# Minibinder mutations against a Physalacriaceae fungal-type protein kinase domain

The target is a fungal-type protein kinase domain-containing protein from Physalacriaceae.

Target sequence: MLLSLEDSSQGYKFHATNKIGTALWQYECVLWVNPQSEDSMPVTFTKIGRIPEDWDYSYLDYFLNSIPMCTPDTDRAREPRFTCRVWFREAIRTLHAAEMFVKCADVDALERDLVTKATAAEYMRRSIPLPRFLTTNAVDAEGWL

Starting binder, the first template: SAEDERALRIYDAMLEILEEEIARLEREVAADPGDEALRRRLRQARSALPALRRMKAELEEMIRRGDTDAASLLVRGTANGSLL

Predicted starting complex, target first:
């Protein structure tokens, strides 16, 4: 799931999802508010890129909506079944290739780092009363200048 | 900014608590070496420490570069394996 935040409480969510009552994956861009209302408890939000001041979410939506709901060749051997993780990797490659929003030469390195951070944040949430989630920064991804 | 300074204080508090937790778990494991749950928790705590230190260092670097105030593109991490 990718998020574009306009302030600390809301923004836009970009994801591949399979709606209740269907077996088909589809792209959605929806308004996202306050993570306390989510069914699944987030433990981290990691900054991987930026939205230029003069751009809005519709540019990002345009690129992400074009991603096929199928496993690309580069992922087929390791993960033949299409999932939200497969979509996420292709989304990052698409934005990097377009030189827009996210610069990330190694999506696998990014994914490993995100899992490490989420695992550490999960441990801390279980072990002590903390803020509901941690905001972090990616090493393997950044915004285009 | 006040937001950035608050985030750093949260990391400092977490690191202090985690270091105390590791020290406590080391004593508990030494007192009961056969307890696999304690050993597993100690390994998890020890793995979390360098990750939290890196997260803090990354935030400090972002603040130093002045990069924290731009509109952000974020990825959500969850405990139930949305990231694997």
């Amino acid at each position: 799931m990718l998020l574009s935040l306009e302030d600390s409480s809301q923004g836009y969510k970009f994801h591949a999802t399979n709606k209740i009552g269907t077996a088909l994956w589809q792209y959605e861009c929806v308004l996202w508010v306050n993570p306390q209302s989510e069914d699944s408890m987030p433990v981290t939000f990691t900054k991987i890129g930026r939205i230029p001041e003069d751009w809005d979410y519709s540019y990002l939506d345009y690129f992400l909506n074009s991603i096929p709901m199928c496993t690309p060749d580069t992922d087929r051997a390791r993960e033949p079944r299409f999932t939200c993780r497969v979509w996420f990797r292709e989304a990052i490659r698409t934005l990097h290739a377009a030189e827009m929003f996210v610069k990330c030469a190694d999506v696998d390195a990014l994914e490993r780092d995100l899992v490490t951070k989420a695992t550490a944040a999960e441990y801390m949430r279980r072990s002590i009363p903390l803020p509901r989630f941690l905001t972090t920064n990616a090493v393997d991804a950044e915004g285009w200048l | 900014s006040a937001e950035d300074e608050r985030a750093l204080r949260i990391y400092d508090a977490m690191l202090e608590i985690l270091e105390e937790e590791i020290a406590r778990l080391e004593r508990e494991v030494a007192a009961d070496p056969g307890d696999e749950a304690l050993r597993r928790r100690l390994r998890q705590a020890r793995s979390a420490l360098p990750a939290l230190r890196r997260m803090k260092a990354e935030l400090e670097e972002m603040i130093r570069r002045g990069d924290t105030d731009a509109a952000s593109l974020l990825v959500r991490g969850t405990a139930n394996g949305s990231l694997l």

All structures and binding outcomes here are in silico predictions from a model, not measurements.

## 1. p.Gln44Glu

Binder Gln44, in helix 2, rests against target Tyr123. With glutamate in its place, predicted binding is about the same. Glu44 keeps the tyrosine contact and forms a salt bridge with target Arg126, but the added charge pair brings no evident benefit.

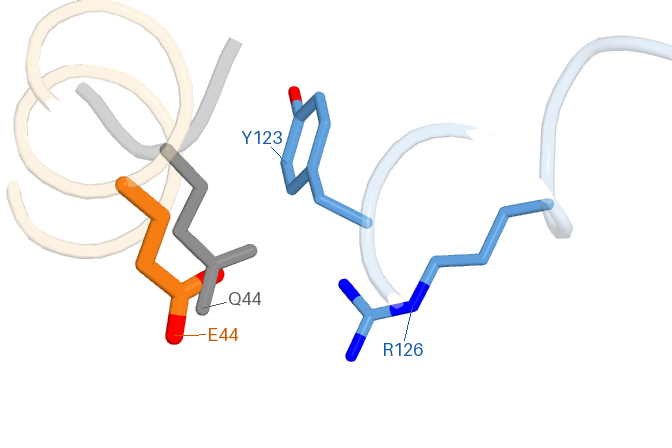
Binder p.Gln44Glu beside target Tyr123 and Arg126, with the old side chain gray, the new one orange and target residues blue. Each close-up shows one of several predicted models, with close polar atoms joined by dashes; only those that persist from model to model count as bonds in the text.

## 2. p.Thr78Gln

Thr78, on the binder's strand, contacts target Met41. The variant runs level with the template in silico. The pose shifts and Gln78 only grazes target Ala118, suggesting that the Met41 contact is dispensable.

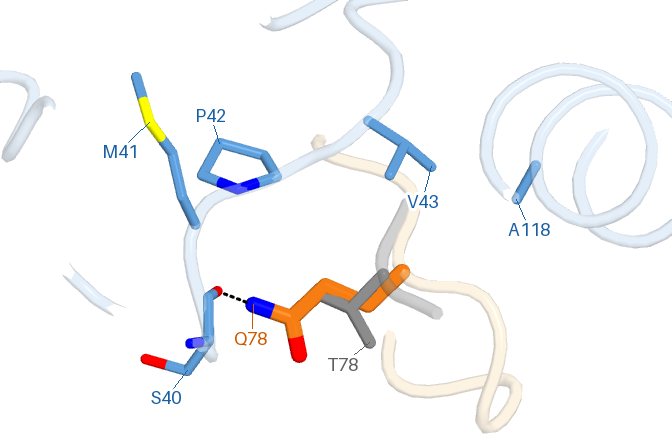
Mutation p.Thr78Gln with target Met41, Pro42, Val43 and Ala118.

## 3. p.Leu84Thr

Leu84 ends the binder's tail and has no consistent target contact. Threonine leaves the prediction essentially unchanged. Its backbone hydrogen-bonds to target Met1, and binder Leu83 meets target Phe88. Binder Arg76 also approaches the like-charged target Lys13, which may offset these gains.

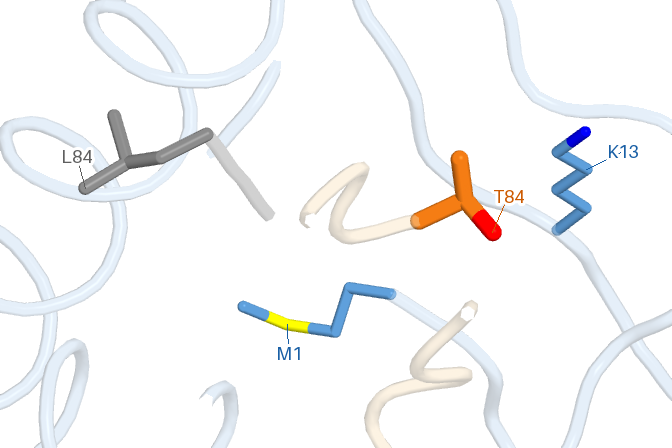
Mutation p.Leu84Thr near target Met1 and Lys13, with the old binder overlaid on the new pose.

## 4. p.Ala79Gly

Binder Ala79, just past the strand, lies against target Glu122. The variant comes out neither ahead nor behind in the prediction. Gly79 merely brushes target Val43 and Glu122, so the alanine methyl group probably contributes little.

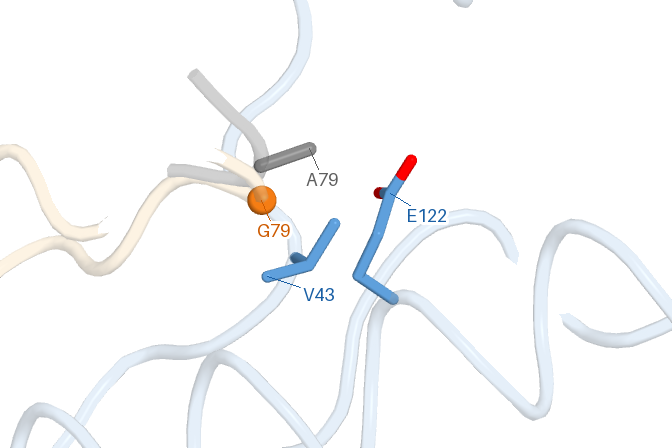
Mutation p.Ala79Gly with target Val43 and Glu122.

## 5. p.Asn80Gln

Asn80, in the binder's tail, makes no lasting contact with the target. Predicted binding is weaker with glutamine. Gln80 finds no partner either, while binder Gly77 loses its backbone hydrogen bond to target Thr44 and binder Arg41 leaves target Tyr123. The effect seems indirect, perhaps through the shape of the tail.

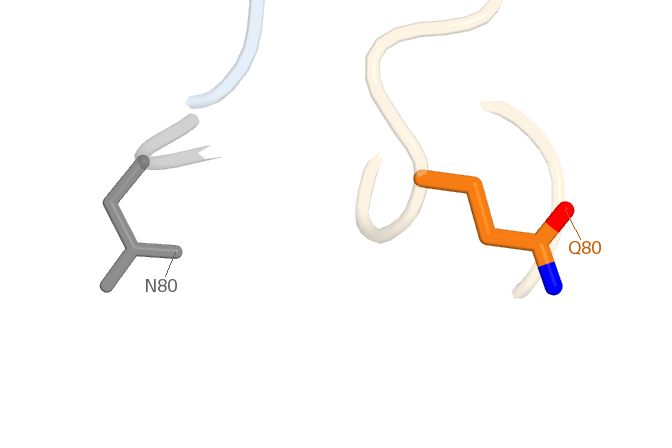
Mutation p.Asn80Gln, with the old binder overlaid on the new pose and no target residue near enough to draw.

## 6. p.Ala45Val

Binder Ala45, in helix 2, sits against target Tyr123. Valine performs much like alanine in silico. However, the binder adopts a different pose in which Val45 has no regular target contact, so the tie does not show that valine fits the original site.

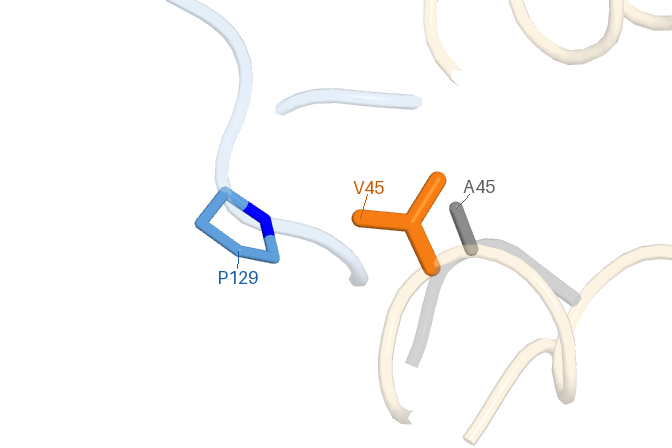
Mutation p.Ala45Val near target Pro129, with the old binder overlaid on the new pose.

## 7. p.Glu58Phe

Binder Glu58, in helix 2, forms a salt bridge with target Lys117, touches target Asn137 and Val139, and lies near the like-charged target Asp113. The variant falls far behind in the prediction. The model cannot place it reliably, so its contacts are unknown. Losing the charge pair and introducing a bulky ring could both contribute.

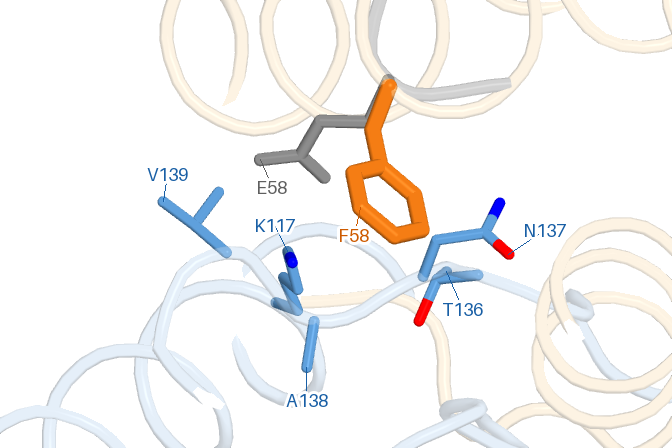
Mutation p.Glu58Phe near target Lys117, Asn137 and Val139, with the variant overlaid on the earlier pose.

## 8. p.Ala70Asp

Ala70, in the loop before the binder's strand, skims target Lys47 and Arg50. Predicted binding holds steady with aspartate. Asp70 leans on Arg50 and forms a salt bridge with it. As at position 44, the new pair may only repay the cost of drawing charged groups away from water.

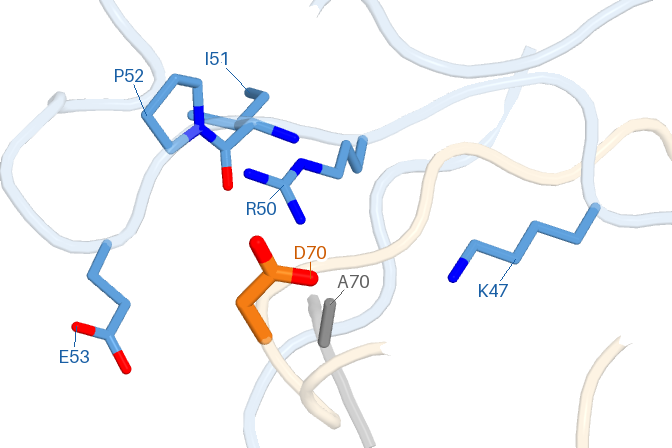
Mutation p.Ala70Asp with target Lys47 and Arg50.

## 9. p.Leu52Asp

Binder Leu52, in helix 2, makes a hydrophobic contact with target Met124. The variant underperforms in silico. The binder docks differently, with Asp52 holding no stable target contact. A short, charged side chain is probably a poor match for this nonpolar patch.

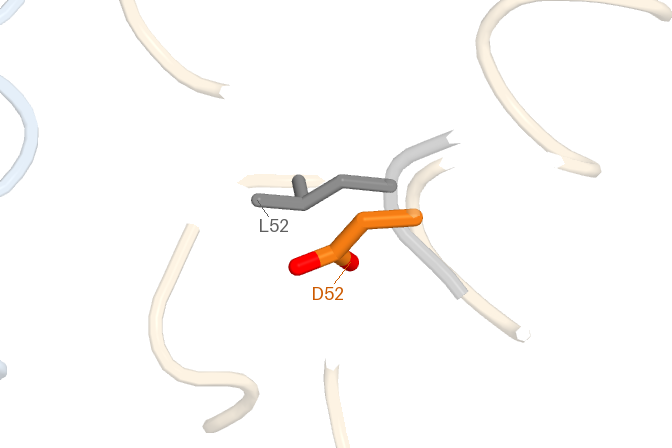
Mutation p.Leu52Asp, with the old binder overlaid on the new pose and no target residue within drawing range.

## 10. p.Ala71Arg

Ala71, just before the binder's strand, shares a backbone hydrogen bond with target Ile51. Arginine outperforms it in silico, and this variant becomes the template.

Arg71 keeps that bond and lies along Ile51. It also forms a salt bridge with target Glu6 and hydrogen-bonds to the backbone of target Ile51, Pro52 and Trp55. Its long reach and ability to donate several hydrogen bonds likely suit this cluster of oxygen atoms, anchoring the start of the strand.

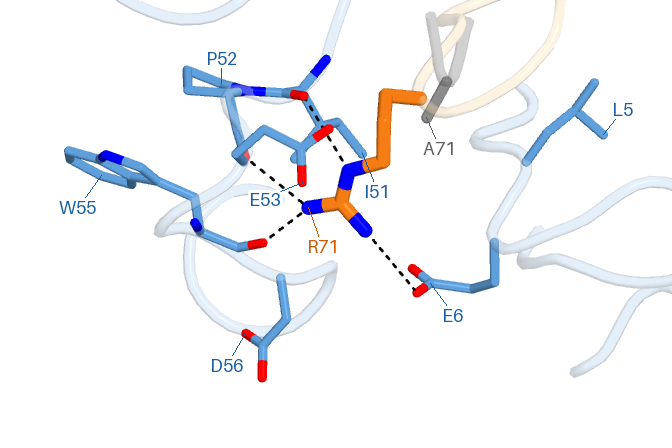
Mutation p.Ala71Arg with target Glu6, Ile51, Pro52 and Trp55.

## 11. p.Leu84Gln

In the new template, binder Leu84 touches target Phe88. With glutamine, the design comes out behind in the prediction. Gln84 trades that contact for hydrogen bonds to target Lys13 and the Met1 backbone, and binder Arg71 loses its salt bridge to target Glu6. Threonine was tolerated on the earlier template, so the cost may lie in these lost contacts rather than in polarity itself.

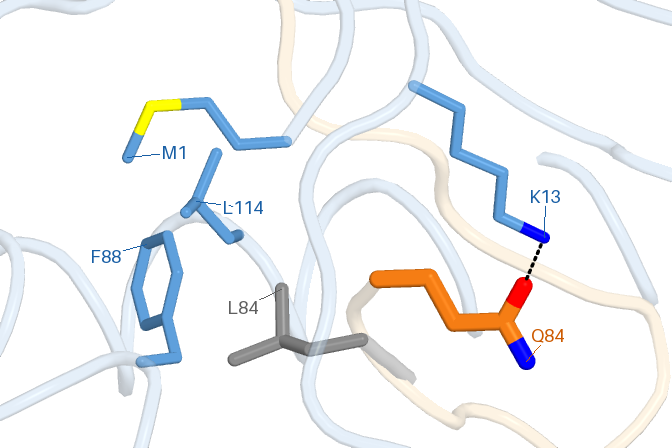
Mutation p.Leu84Gln with target Met1, Lys13, Phe88 and Leu114.

## 12. p.Leu18Gln

Binder Leu18, in helix 1, nestles against target Tyr123 and Met124. Predicted binding is much weaker with glutamine. Gln18 still touches both, but binder Ile10 loses target Pro131, and binder Tyr11 loses target Leu134 and Thr135. A polar amide in this hydrophobic patch probably unsettles the helix, despite new contacts along helix 2.

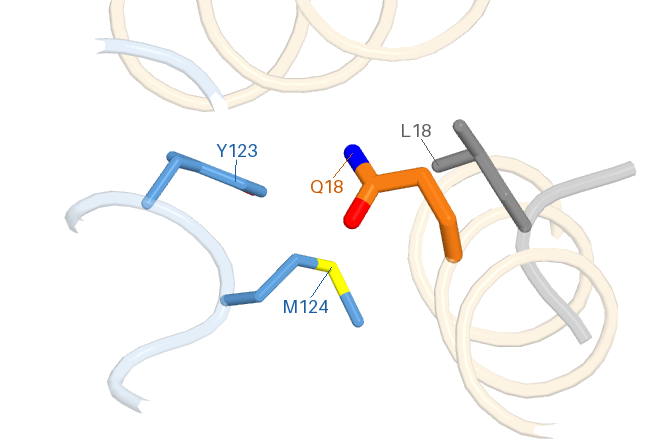
Mutation p.Leu18Gln with target Tyr123 and Met124.

## 13. p.Arg71Met

Binder Arg71 engages target Glu6, Ile51, Pro52 and Trp55. Methionine underperforms it in silico. Met71 retains the backbone pairing and packing with Ile51 but none of arginine's side-chain polar bonds. Binder Ser72 and Leu74 also lose their backbone bonds to target Leu5 and Leu3. Length alone appears insufficient, pointing to arginine's charged tip as the useful part.

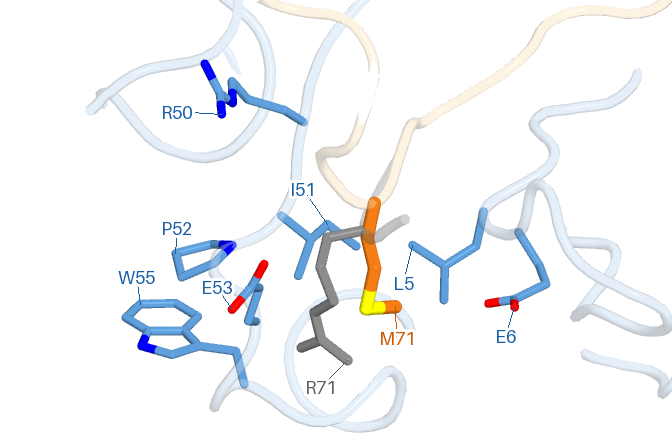
Mutation p.Arg71Met with target Glu6, Ile51, Pro52 and Trp55.

## 14. p.Leu74Val

Leu74, midway along the binder's strand, pairs with the backbone of target Leu3 and contacts target Leu5, Thr46 and Lys47. The prediction shows no real difference with valine. Val74 preserves all of these interactions and adds target Phe45. Either aliphatic side chain seems to serve, and valine is generally comfortable in strands.

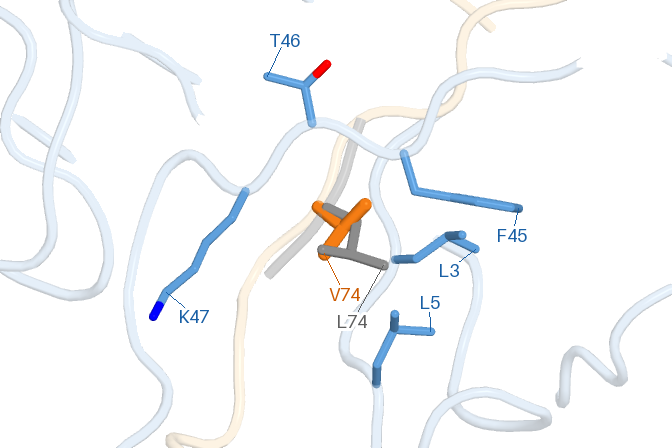
Mutation p.Leu74Val with target Leu3, Leu5, Phe45, Thr46 and Lys47.

## 15. p.Asn80Trp

Binder Asn80 still has no regular partner on the target. The tryptophan variant underperforms by a wide margin in silico. Trp80 reaches target Arg85, Glu111 and Val115, but the binder loses the Arg71 salt bridge and the backbone bonds from its Ser72 and Arg76 to target Leu5 and Met1. As with glutamine, a larger residue here may disturb the neighboring strand.

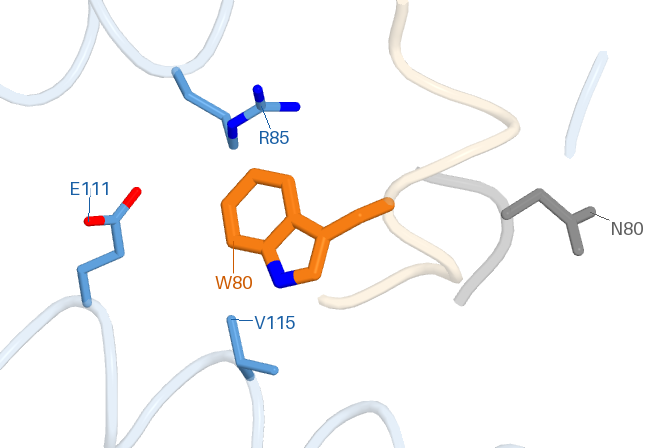
Mutation p.Asn80Trp with target Arg85, Glu111 and Val115.

## 16. p.Arg76Pro

Arg76, on the binder's strand, contacts target Met1, Pro42 and Phe45. It also forms a salt bridge with target Glu38 and hydrogen bonds to target Ser40 and the Met1 backbone. Proline comes out ahead in the prediction and joins Arg71 in the template.

Pro76 gives up the polar bonds and sits among target Met1, Leu3, Pro42 and Phe45. Elsewhere, binder Asp67 gains a salt bridge to target Arg50, though some helix contacts lapse. Proline often disrupts strands, but here its ring plausibly fits a nonpolar pocket while stiffening the backbone.

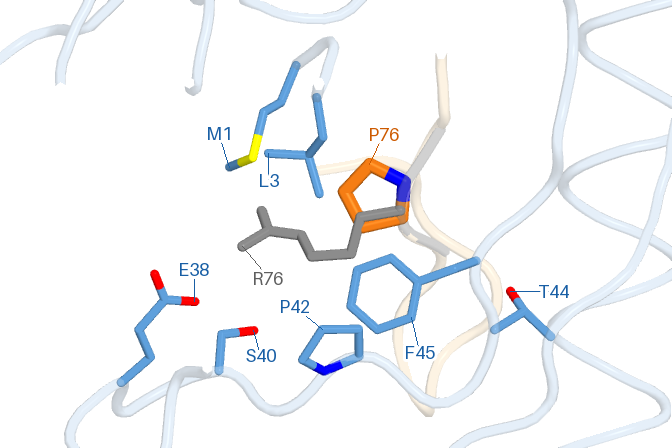
Mutation p.Arg76Pro with target Met1, Leu3, Glu38, Ser40, Pro42 and Phe45.

## 17. p.Ala79Tyr

Binder Ala79 again rests on target Glu122. Tyrosine makes predicted binding far weaker. Tyr79 contacts target Asp39, Ser40, Met41 and Val43, hydrogen-bonding to the backbone of Asp39 and Met41. Meanwhile, binder Arg71 loses its salt bridge and binder Ser72 its bond to target Leu5. Since glycine was tolerated, the ring's bulk may be displacing the strand.

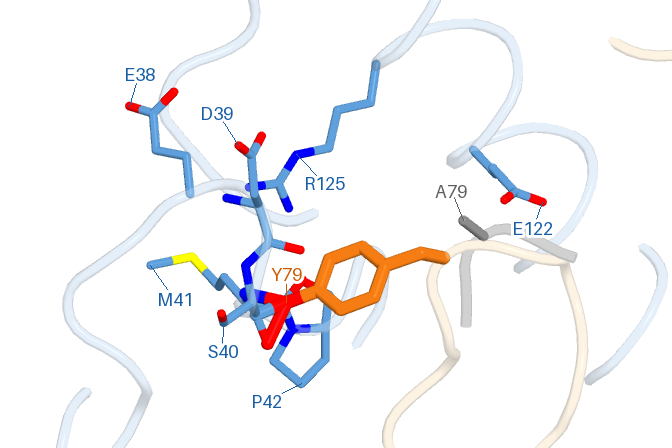
Mutation p.Ala79Tyr with target Asp39, Ser40, Met41 and Glu122.

## 18. p.Glu21Gln

Binder Glu21, in helix 1, touches target Tyr123 and hydrogen-bonds to it. The variant ends up far behind in the prediction. Gln21 keeps both interactions, so local contacts do not explain the drop. The distant salt bridges from binder Asp67 and Arg71 disappear, though the link to this mutation is unclear.

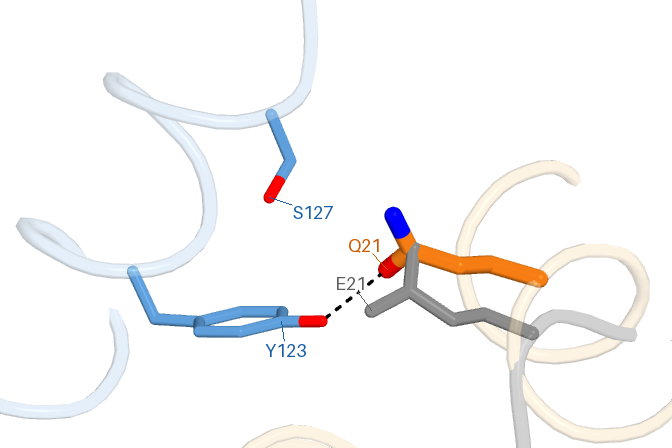
Mutation p.Glu21Gln with target Tyr123 and Ser127.

## Final design and target preferences

The best design carries p.Ala71Arg and p.Arg76Pro, and its predicted binding is far stronger than that of the starting binder, with a confidently modelled interface.

Final sequence: SAEDERALRIYDAMLEILEEEIARLEREVAADPGDEALRRRLRQARSALPALRRMKAELEEMIRRGDTDARSLLVPGTANGSLL

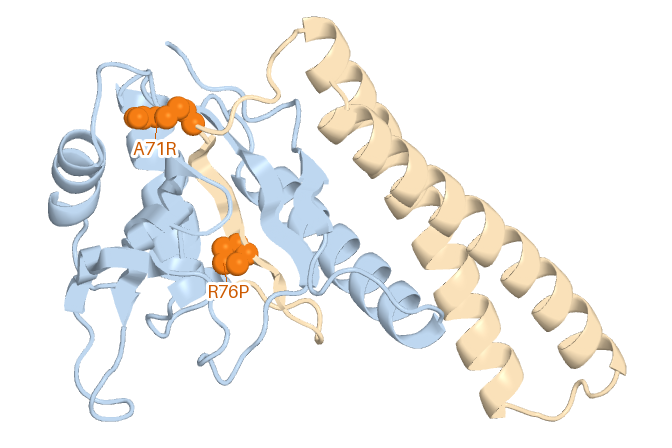
The final complex, with the target pale blue, the binder pale orange and side chains that differ from the start as orange spheres.

The predictions favor a binder strand, residues 72 to 77, that pairs through its backbone with target Leu3 and Leu5 and with the segment from Val43 to Gly49. They favor arginine at binder position 71, reaching target Glu6 and nearby backbone oxygens, and proline at 76, against target Phe45 and its nonpolar neighbors. Leucine or valine serves at 74. Binder Val75 and Leu83 cover target Phe88 and Leu114, although neither was varied.

On the binder's helices, the predictions favor hydrophobic leucines at 18 and 52, facing the patch around target Met124. They also favor glutamate at 21, beside target Tyr123, and at 58, paired with target Lys117.

The changes to avoid, according to the predictions, are polar residues in that hydrophobic patch, removal of charge at binder positions 21, 58 or 71, larger side chains at 79 and 80, and glutamine at 84. Extra salt bridges from positions 44 and 70 bring no predicted gain, and new contacts in the tail appear to be a poor trade when the strand loses its hold.